# Replacements in a minibinder against a DUF3291 domain-containing protein

The target was a DUF3291 domain-containing protein from Actinomycetes.

Target sequence: MSGEYHLAQANILYAVDSLKSETLADFHELALKIDAMARAAPGFVFRLESLFDLPEDPYMLNISVWEDMATLREFTYRGEHAGSLRIRRKWFKPPRGAPSVLWWLPVGSLPDVGESMARLDLLNAKGPTQEAFTFRRAFPPPVTGKD

Starting minibinder: MRRYPFESEAERRADELIDRLVERLGLSSEDDSRLEAFFMASGGFAERLFAGAREAIEDLKEFVEYILNRSPERARNREELMRIFEELLREARQ

Computed backbone of the complex, before any changes:
Amino acid sequence: MSGEYHLAQANILYAVDSLKSETLADFHELALKIDAMARAAPGFVFRLESLFDLPEDPYMLNISVWEDMATLREFTYRGEHAGSLRIRRKWFKPPRGAPSVLWWLPVGSLPDVGESMARLDLLNAKGPTQEAFTFRRAFPPPVTGKD
Amino acid sequence: MRRYPFESEAERRADELIDRLVERLGLSSEDDSRLEAFFMASGGFAERLFAGAREAIEDLKEFVEYILNRSPERARNREELMRIFEELLREARQ
């Protein structure tokens, strides 16, 4: 069996107001640009932005899949994102737990909201492990034939 | 357990600064992740920080204060821990 894996990433953003509010309008314009840049970046495989406009606790979950760590890091570090912290505070509350999580995903699989939230929960509960980690505390892909 | 090569000197310096902050301020693994995400959220933040851009310095300062205030124990020691932060930032910017 091939030992090929893609790198999955998810990040969670808690909004200061309804995702449909005028307050978030500028962010949605930026989000369209970010989505286009991700889809055009070397190593891009998949992206899903999920919006949960709950009355008291609106949030977004961004999920993406990349061919490897290097391509995700390149996009993340060089990509134009939400700008400075002052601009981000216009739209988002400070992160509650770990703001993002990485995990290895078998080629041919795609993550969904459920799996992505479970990986984030695992990172929050145990810290970085082979199953859920961060750029600074990363793990190599699983050994061939497992999982 | 593994670190990937840095794309720039600023990224390397930022990674080293985060290591020192986590160690010296007694921060959690969760806080390590918060700092990582903070530096990655804005393209060129590390570059602006190490170039001395005042807005970047103030943004990091505010974020570290937020992190410290999440723990009652660290909040109680905030004055001392912020002094340590200022020292580490000063050293990292040289």
């Amino acid at each position: 069996m091939s030992g090929e894996y893609h790198l999955a990433q998810a990040n969670i953003l808690y909004a200061v107001d309804s995702l449909k509010s005028e307050t978030l309008a500028d962010f949605h314009e930026l989000a369209l640009k970010i989505d286009a840049m991700a889809r055009a970046a070397p190593g891009f495989v998949f992206r899903l932005e999920s919006l949960f406009d709950l009355p008291e606790d609106p949030y977004m979950l961004n999920i993406s899949v990349w061919e490897d760590m290097a391509t995700l890091r390149e996009f993340t570090y060089r990509g134009e994102h939400a700008g400075s912290l002052r601009i981000r505070r216009k739209w988002f509350k400070p992160p509650r737990g770990a703001p993002s999580v990485l995990w290895w995903l078998p080629v041919g699989s795609l993550p969904d909201v459920g799996e992505s939230m479970a990986r984030l929960d695992l990172l929050n509960a145990k810290g970085p492990t082979q199953e859920a980690f961060t750029f600074r505390r990363a793990f190599p892909p699983p050994v061939t034939g497992k999982d | 357990m593994r670190r990937y090569p840095f794309e720039s000197e600023a990224e390397r310096r930022a990674d080293e600064l985060i290591d020192r902050l986590v160690e010296r301020l007694g921060l959690s693994s969760e806080d390590d992740s918060r700092l990582e995400a903070f530096f990655m959220a804005s393209g060129g933040f590390a570059e602006r920080l190490f170039a001395g851009a005042r807005e970047a310095i103030e943004d990091l300062k505010e974020f570290v204060e937020y992190i410290l205030n999440r723990s009652p124990e660290r909040a109680r020691n905030r004055e001392e821990l912020m002094r340590i932060f200022e020292e580490l930032l000063r050293e990292a910017r040289q």

Every structure and outcome here is a computational prediction, and none comes from a binding experiment.

## 1. p.Glu58Ser

The replacement p.Glu58Ser left computed binding about level, and the starting design remained the baseline. Glu58, in the binder's fourth helix, only grazed the target's Arg86, and serine did the same. The acid was apparently too peripheral for its charge to matter much.

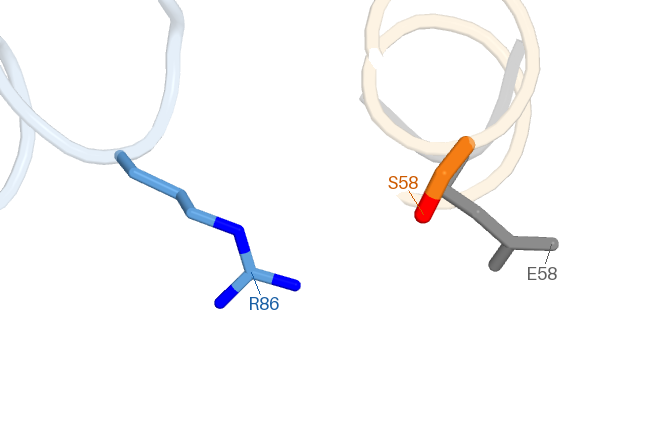
p.Glu58Ser beside target Arg86, with the old side chain gray, the new one orange and target residues blue. Throughout, dashed lines are the polar contacts of just the one model drawn; the description keeps to bonds found in a majority of the models.

## 2. p.Arg2Phe

With p.Arg2Phe, computed binding went up, and the variant became the baseline. Arg2, in the binder's N-terminal loop, had made a main-chain hydrogen bond with the target's Ala138. Phenylalanine kept that bond and settled against Ala138, Phe139 and Pro140, a nonpolar stretch that probably suits a ring better than a charge.

Nearby, binder Arg3 came to rest on target Arg136, and binder Tyr4 met target Phe135 through both packing and a main-chain hydrogen bond. These gains seem to have outweighed the loss of salt bridges from binder Glu7 and Asp19 to target Arg78 and Arg137, respectively.

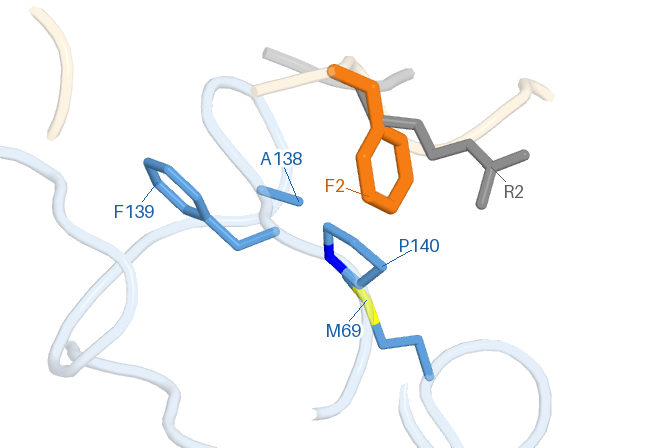
p.Arg2Phe with target Met69, Ala138, Phe139 and Pro140.

## 3. p.Asp15Thr, p.Arg34Pro and p.Ala41Val

Combining p.Asp15Thr, p.Arg34Pro and p.Ala41Val gave a far poorer predicted binder, which was set aside. It could not be placed reliably on the target, so only the old contacts offer clues. Asp15, in the first helix, had formed a salt bridge with target Arg136 that threonine cannot make. In the second helix, Arg34 had lain along the target's Pro95–Pro99 loop, and Ala41 had lightly touched target His81, Ala82 and Arg88. Proline and valine are both less suited to a helix than the residues they replaced, but no single replacement could be blamed.

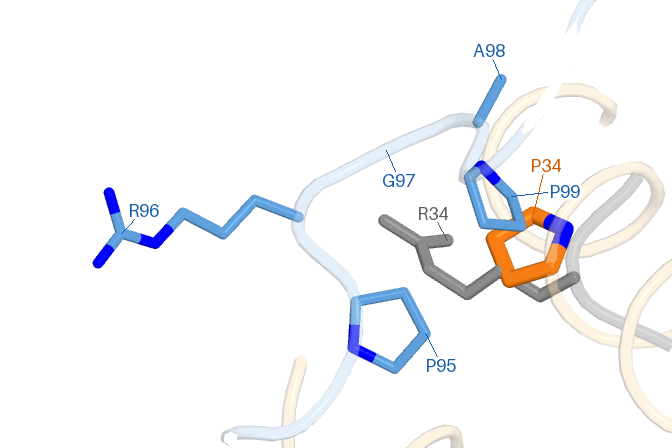
p.Arg34Pro beside the target segment from Pro95 to Pro99.

## 4. p.Arg34Met

On its own, p.Arg34Met was computed to be favorable and was carried forward. Arginine had lain against target Pro95, Gly97 and Pro99 while donating a hydrogen bond to the backbone of Arg96. Methionine gave up the bond but made close contact with all of these residues. A flexible, uncharged side chain plausibly suits this proline-rich surface and avoids putting positive charge near Arg96. The salt bridges lost in variant 2 also returned, and binder Ser42 reached target Leu85.

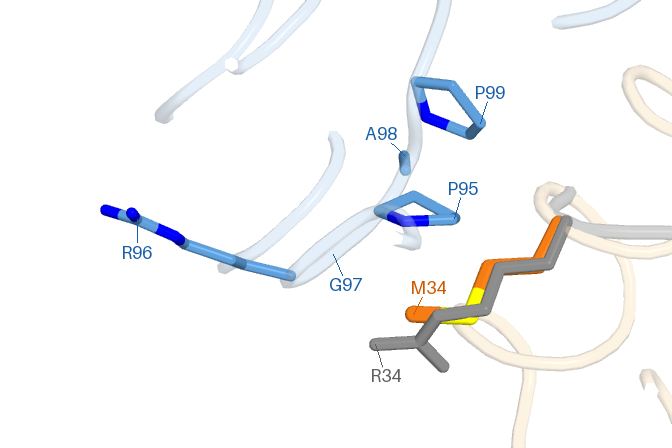
p.Arg34Met with target Pro95, Arg96, Gly97, Ala98 and Pro99.

## 5. p.Ser33Ala

The replacement p.Ser33Ala was computed to be roughly neutral, so the baseline stood. Serine and alanine both rested on target Ala98 from the binder's second helix, suggesting that the hydroxyl contributed little. Elsewhere, binder Glu30 reached target Asn124 and binder Asp59 touched target Arg86, while the Glu7 salt bridge lapsed again.

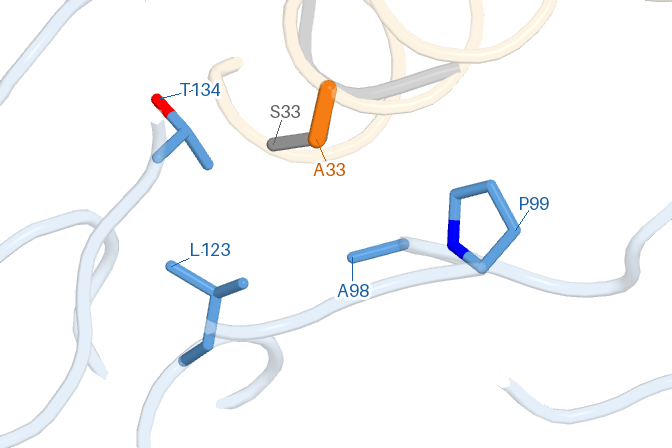
p.Ser33Ala among target Ala98, Pro99, Leu123 and Thr134.

## 6. p.Ser29Val

Computed binding went down with p.Ser29Val, and the baseline kept serine. Ser29, early in the second helix, had just brushed target Gly127 and Pro128, whereas valine made firmer contact with Pro128. That added contact does not explain the decline. Serine often stabilizes the start of a helix, so the cost may have lain within the binder.

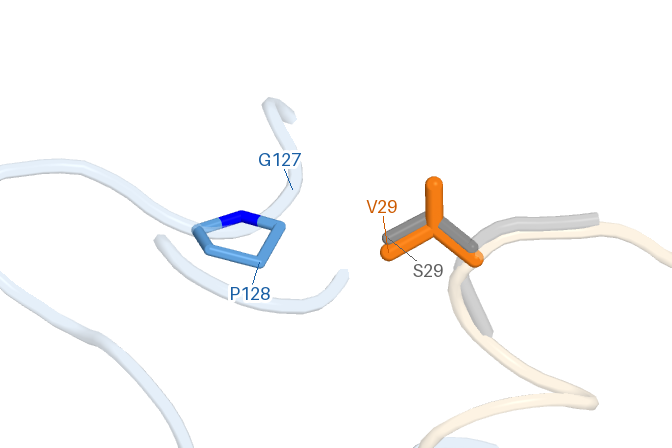
p.Ser29Val next to target Gly127 and Pro128.

## 7. p.Arg3Phe

The p.Arg3Phe variant was a much poorer predicted binder and was not kept. Arg3 had looked electrostatically awkward, close to the target's Arg136 and Arg137, yet it had also lain against Arg136. Phenylalanine found no lasting contact with the target. The main-chain bond from binder Tyr4 to target Phe135 disappeared too, as did a salt bridge from binder Asp59 to target Arg89. Arginines can stack despite their like charge, and this one may have helped hold the N-terminal loop in register.

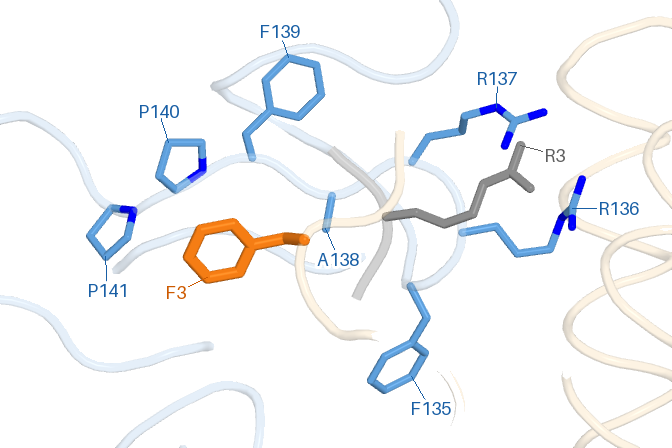
p.Arg3Phe alongside the target segment from Phe135 to Pro141.

## 8. p.Glu7Gln, p.Asp32Pro and p.Arg70Gln

Together, p.Glu7Gln, p.Asp32Pro and p.Arg70Gln sent computed binding sharply down, leaving the baseline in place. No trustworthy binding mode emerged. Previously, Glu7 in the N-terminal loop had paired with target Arg78, though it sat near the like-charged Glu74. Asp32 in the second helix had formed salt bridges with target Arg136 and Arg137, and Arg70 in the fourth had hydrogen-bonded to the backbone of target Arg96. Removing acids opposite this basic surface while putting proline into a helix could account for the drop, though the effects were not separated.

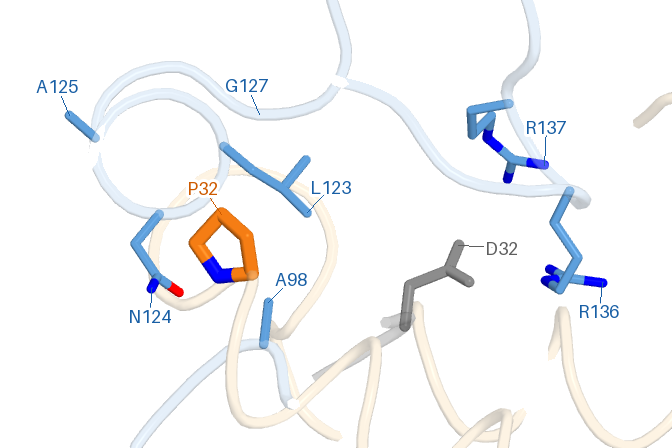
p.Asp32Pro laid onto the earlier design's pose, with target residues including Asn124, Arg136 and Arg137.

## 9. p.Phe45Val

The single replacement p.Phe45Val was computed to be strongly unfavorable and was dropped. Phe45, in the third helix, had leaned on target Leu85, and with valine the complex had no dependable placement. The shorter side chain probably could not reach the leucine. The ring may also have supported the binder's own fold.

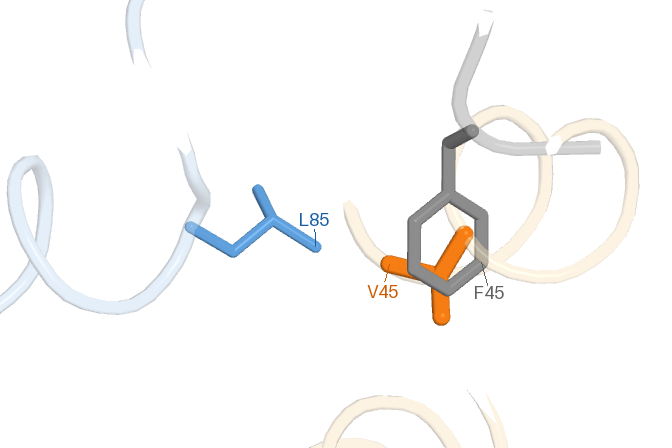
p.Phe45Val laid onto the earlier design's pose, opposite target Leu85.

## 10. p.Glu36Leu, p.Phe63Ile and p.Tyr66Glu

A far poorer predicted binder came from p.Glu36Leu, p.Phe63Ile and p.Tyr66Glu, and the baseline held. The model could not settle on a placement for this variant. Glu36, in the second helix, had lain against target Phe135 and Arg136 and hydrogen-bonded to their backbone, which leucine's side chain cannot do. In the fourth helix, Phe63 had covered target Pro95, while Tyr66 had contacted Pro94 and bonded to the Pro95 backbone. Aromatic rings stack well on proline, so either the missing rings or the missing polar anchor could have been responsible.

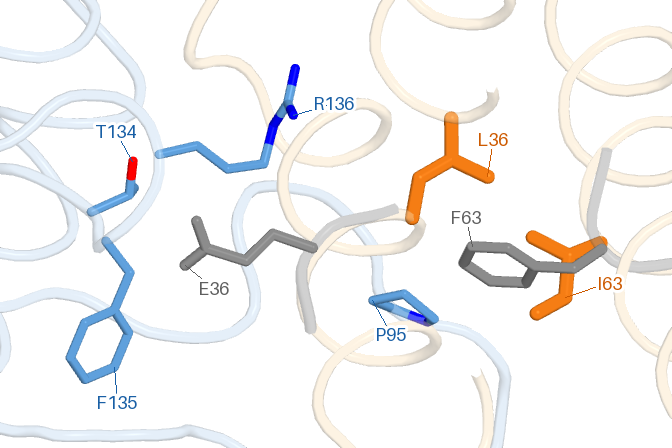
p.Glu36Leu and p.Phe63Ile laid onto the earlier design's pose, with target Pro95, Thr134, Phe135 and Arg136.

## 11. p.Glu30Val, p.Ser33Ala and p.Tyr66His

The set p.Glu30Val, p.Ser33Ala and p.Tyr66His made a better predicted binder, and all three entered the baseline. Glu30, in the second helix, had touched target Gly97, and valine extended that contact to Ala98 and Asn124. Ala33 only skimmed target Ala98 and Thr134, while binder Glu36 gained contact with Thr134. His66 preserved both of tyrosine's roles, resting on target Pro94 and bonding to the Pro95 backbone.

Since p.Ser33Ala alone had been neutral, the gain more likely involved the other replacements. The broader nonpolar contact of Val30 is a reasonable explanation, but it was never tested alone.

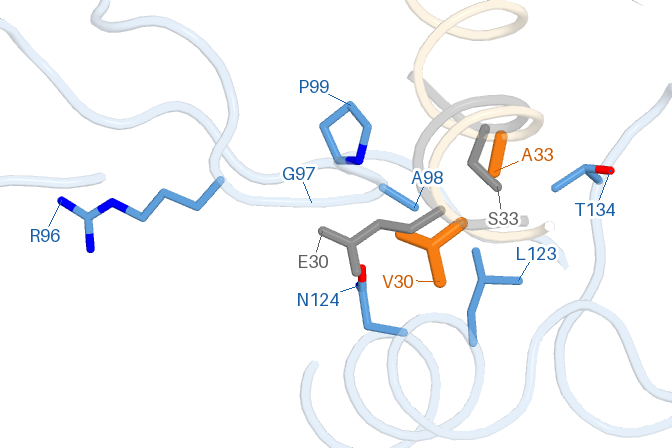
p.Glu30Val and p.Ser33Ala with target Arg96 to Pro99, Leu123, Asn124 and Thr134.

## 12. p.Asp59Tyr

Computed binding hardly moved with p.Asp59Tyr, which was not adopted. Asp59, in the fourth helix, had touched target Leu85 and formed a salt bridge with Arg89. Tyrosine lay against Arg89 instead, and binder Phe38 lost its contact with Leu85. Contact between the ring and the arginine may have roughly repaid those losses.

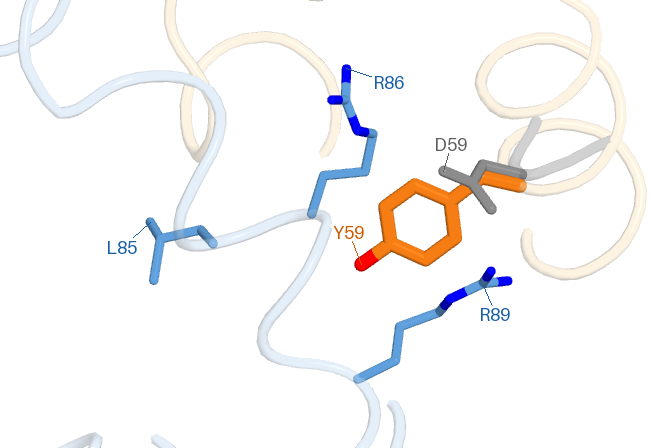
p.Asp59Tyr facing target Leu85, Arg86 and Arg89.

## 13. p.Leu60Phe

The p.Leu60Phe variant was about as good a predicted binder as the baseline, which was retained. Neither residue at this fourth-helix position engaged the target consistently, so the larger ring presumably had little to offer the interface. A new salt bridge between binder Glu58 and target Arg86 brought no evident benefit.

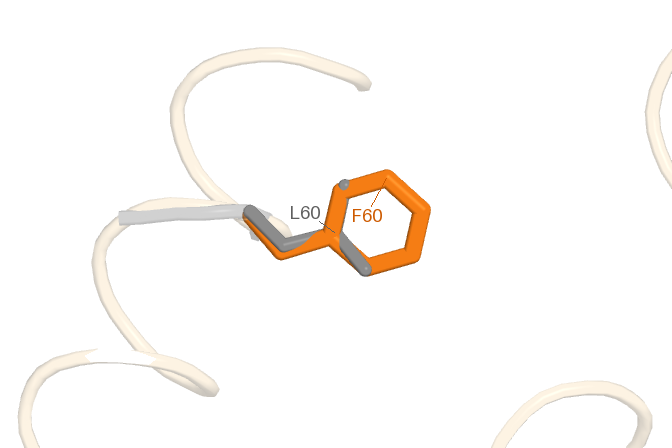
p.Leu60Phe, with no target residue near enough to be drawn.

## 14. p.Arg3Gln, p.Phe63Met and p.His66Gln

With p.Arg3Gln, p.Phe63Met and p.His66Gln, computed binding fell steeply, and none was kept. Gln3 lost the arginine's contact with target Arg136, and binder Tyr4 lost both its packing and its main-chain bond with target Phe135. Met63 still touched target Pro95. Gln66 stayed on Pro94 but no longer bonded to the Pro95 backbone. Small new contacts from binder Ala33 and Glu62 evidently did not compensate.

The loosening of Tyr4 echoed variant 7, which makes the loss of Arg3 a likely contributor, although removing the rings beside the target's prolines may also have mattered.

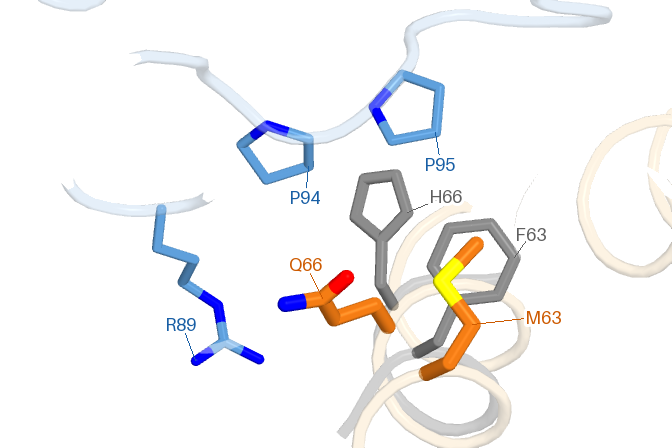
p.His66Gln and p.Phe63Met with target Arg89, Pro94 and Pro95.

## 15. p.Ser42Asn

The replacement p.Ser42Asn made little difference to computed binding, and serine stayed. From the loop after the second helix, Ser42 had touched target Leu85 and hydrogen-bonded to the backbone of Gly83. Asparagine kept only the leucine contact, suggesting that the bond was dispensable.

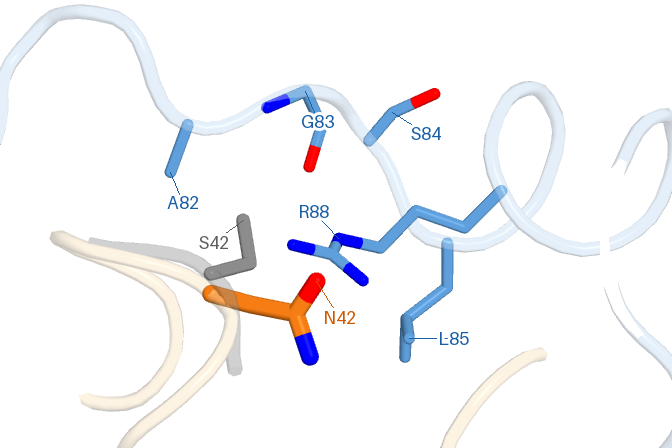
p.Ser42Asn with target Ala82 to Leu85 and Arg88.

## 16. p.Asp15Gln, p.Asp19Glu and p.Ala41Lys

The combination of p.Asp15Gln, p.Asp19Glu and p.Ala41Lys was computed to be unfavorable and was passed over. In the first helix, Gln15 kept hydrogen bonding to target Arg136 but lost the salt bridge, while Glu19 paired with Arg137 as well as Arg136. The backbone of Ala41 had accepted a hydrogen bond from target Arg88. Lys41 lost that bond and only grazed target Gln9, Asn11, Ala82 and Arg88.

Binder Phe2 also lost its main-chain bond to target Ala138, and binder Arg3 left Arg136. Making the binder more positive opposite these arginines may have hurt, but no replacement was isolated.

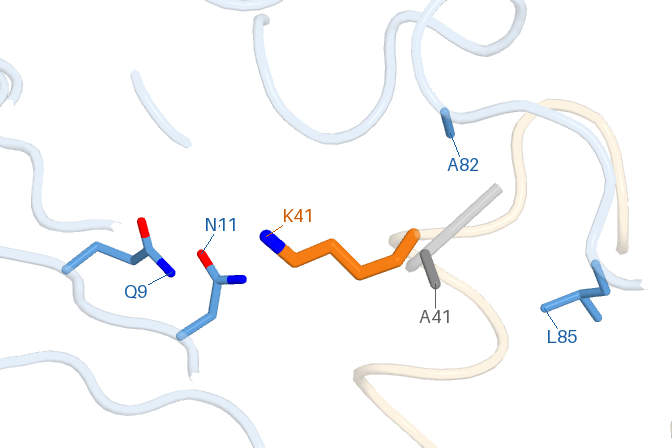
p.Ala41Lys with target Gln9, Asn11, Ala82 and Leu85.

## 17. p.Arg70Lys

Computed binding was essentially unchanged by p.Arg70Lys, and so the baseline stayed as it was. Arg70, in the fourth helix, had hydrogen-bonded to the backbone of target Arg96, whereas lysine made only glancing contact with Arg96 and Gly97. That bond appeared to add little.

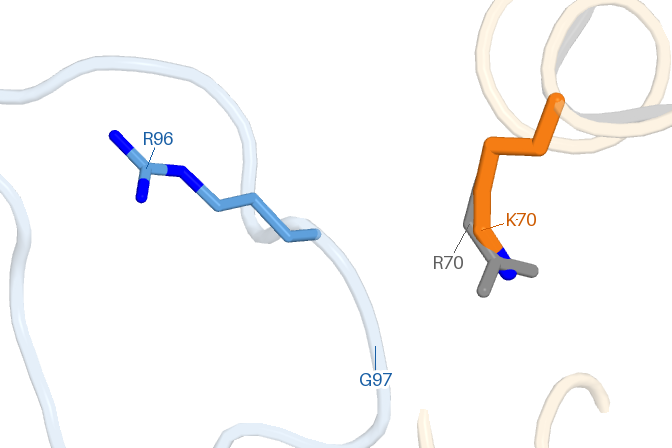
p.Arg70Lys near target Arg96 and Gly97.

## The resulting design and what the predictions favor

The best design was variant 11, carrying p.Arg2Phe, p.Glu30Val, p.Ser33Ala, p.Arg34Met and p.Tyr66His. It was a far better predicted binder than the start, with a confidently modelled interface.

Final minibinder: MFRYPFESEAERRADELIDRLVERLGLSSVDDAMLEAFFMASGGFAERLFAGAREAIEDLKEFVEHILNRSPERARNREELMRIFEELLREARQ

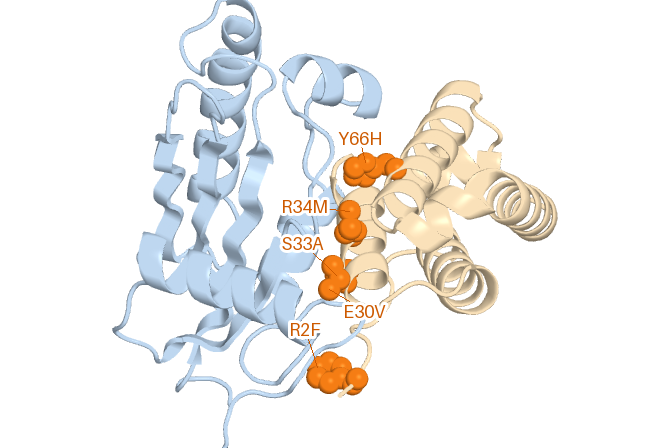
The whole final complex, with the target pale blue, the binder pale orange and side chains that differ from the start as orange spheres.

The predictions favored nonpolar side chains against the target's proline-containing loops: binder Phe2 on Ala138–Pro140, Met34 on Pro95 and Gly97 and, less certainly, Val30 on Gly97 and Ala98. They also favored a large ring at binder position 45, against target Leu85. Rings at positions 63 and 66 appeared to suit target Pro94 and Pro95, with position 66 also donating a hydrogen bond, though that evidence came from combined replacements.

Around target Phe135–Arg137, the predictions favored keeping Arg3, apparently to hold Tyr4 in place. The best design also retained the acids Asp15, Asp19 and Asp32 facing the arginines, and Glu36 bonded to the target backbone. Binder positions 33, 42, 58, 59, 60 and 70 tolerated the single replacements tried.

The changes to avoid were replacing Arg3, shrinking Phe45 and putting valine at position 29. More tentatively, the predictions also argued against proline in the second helix, lysine at position 41 and removing the acids around the target's Arg136.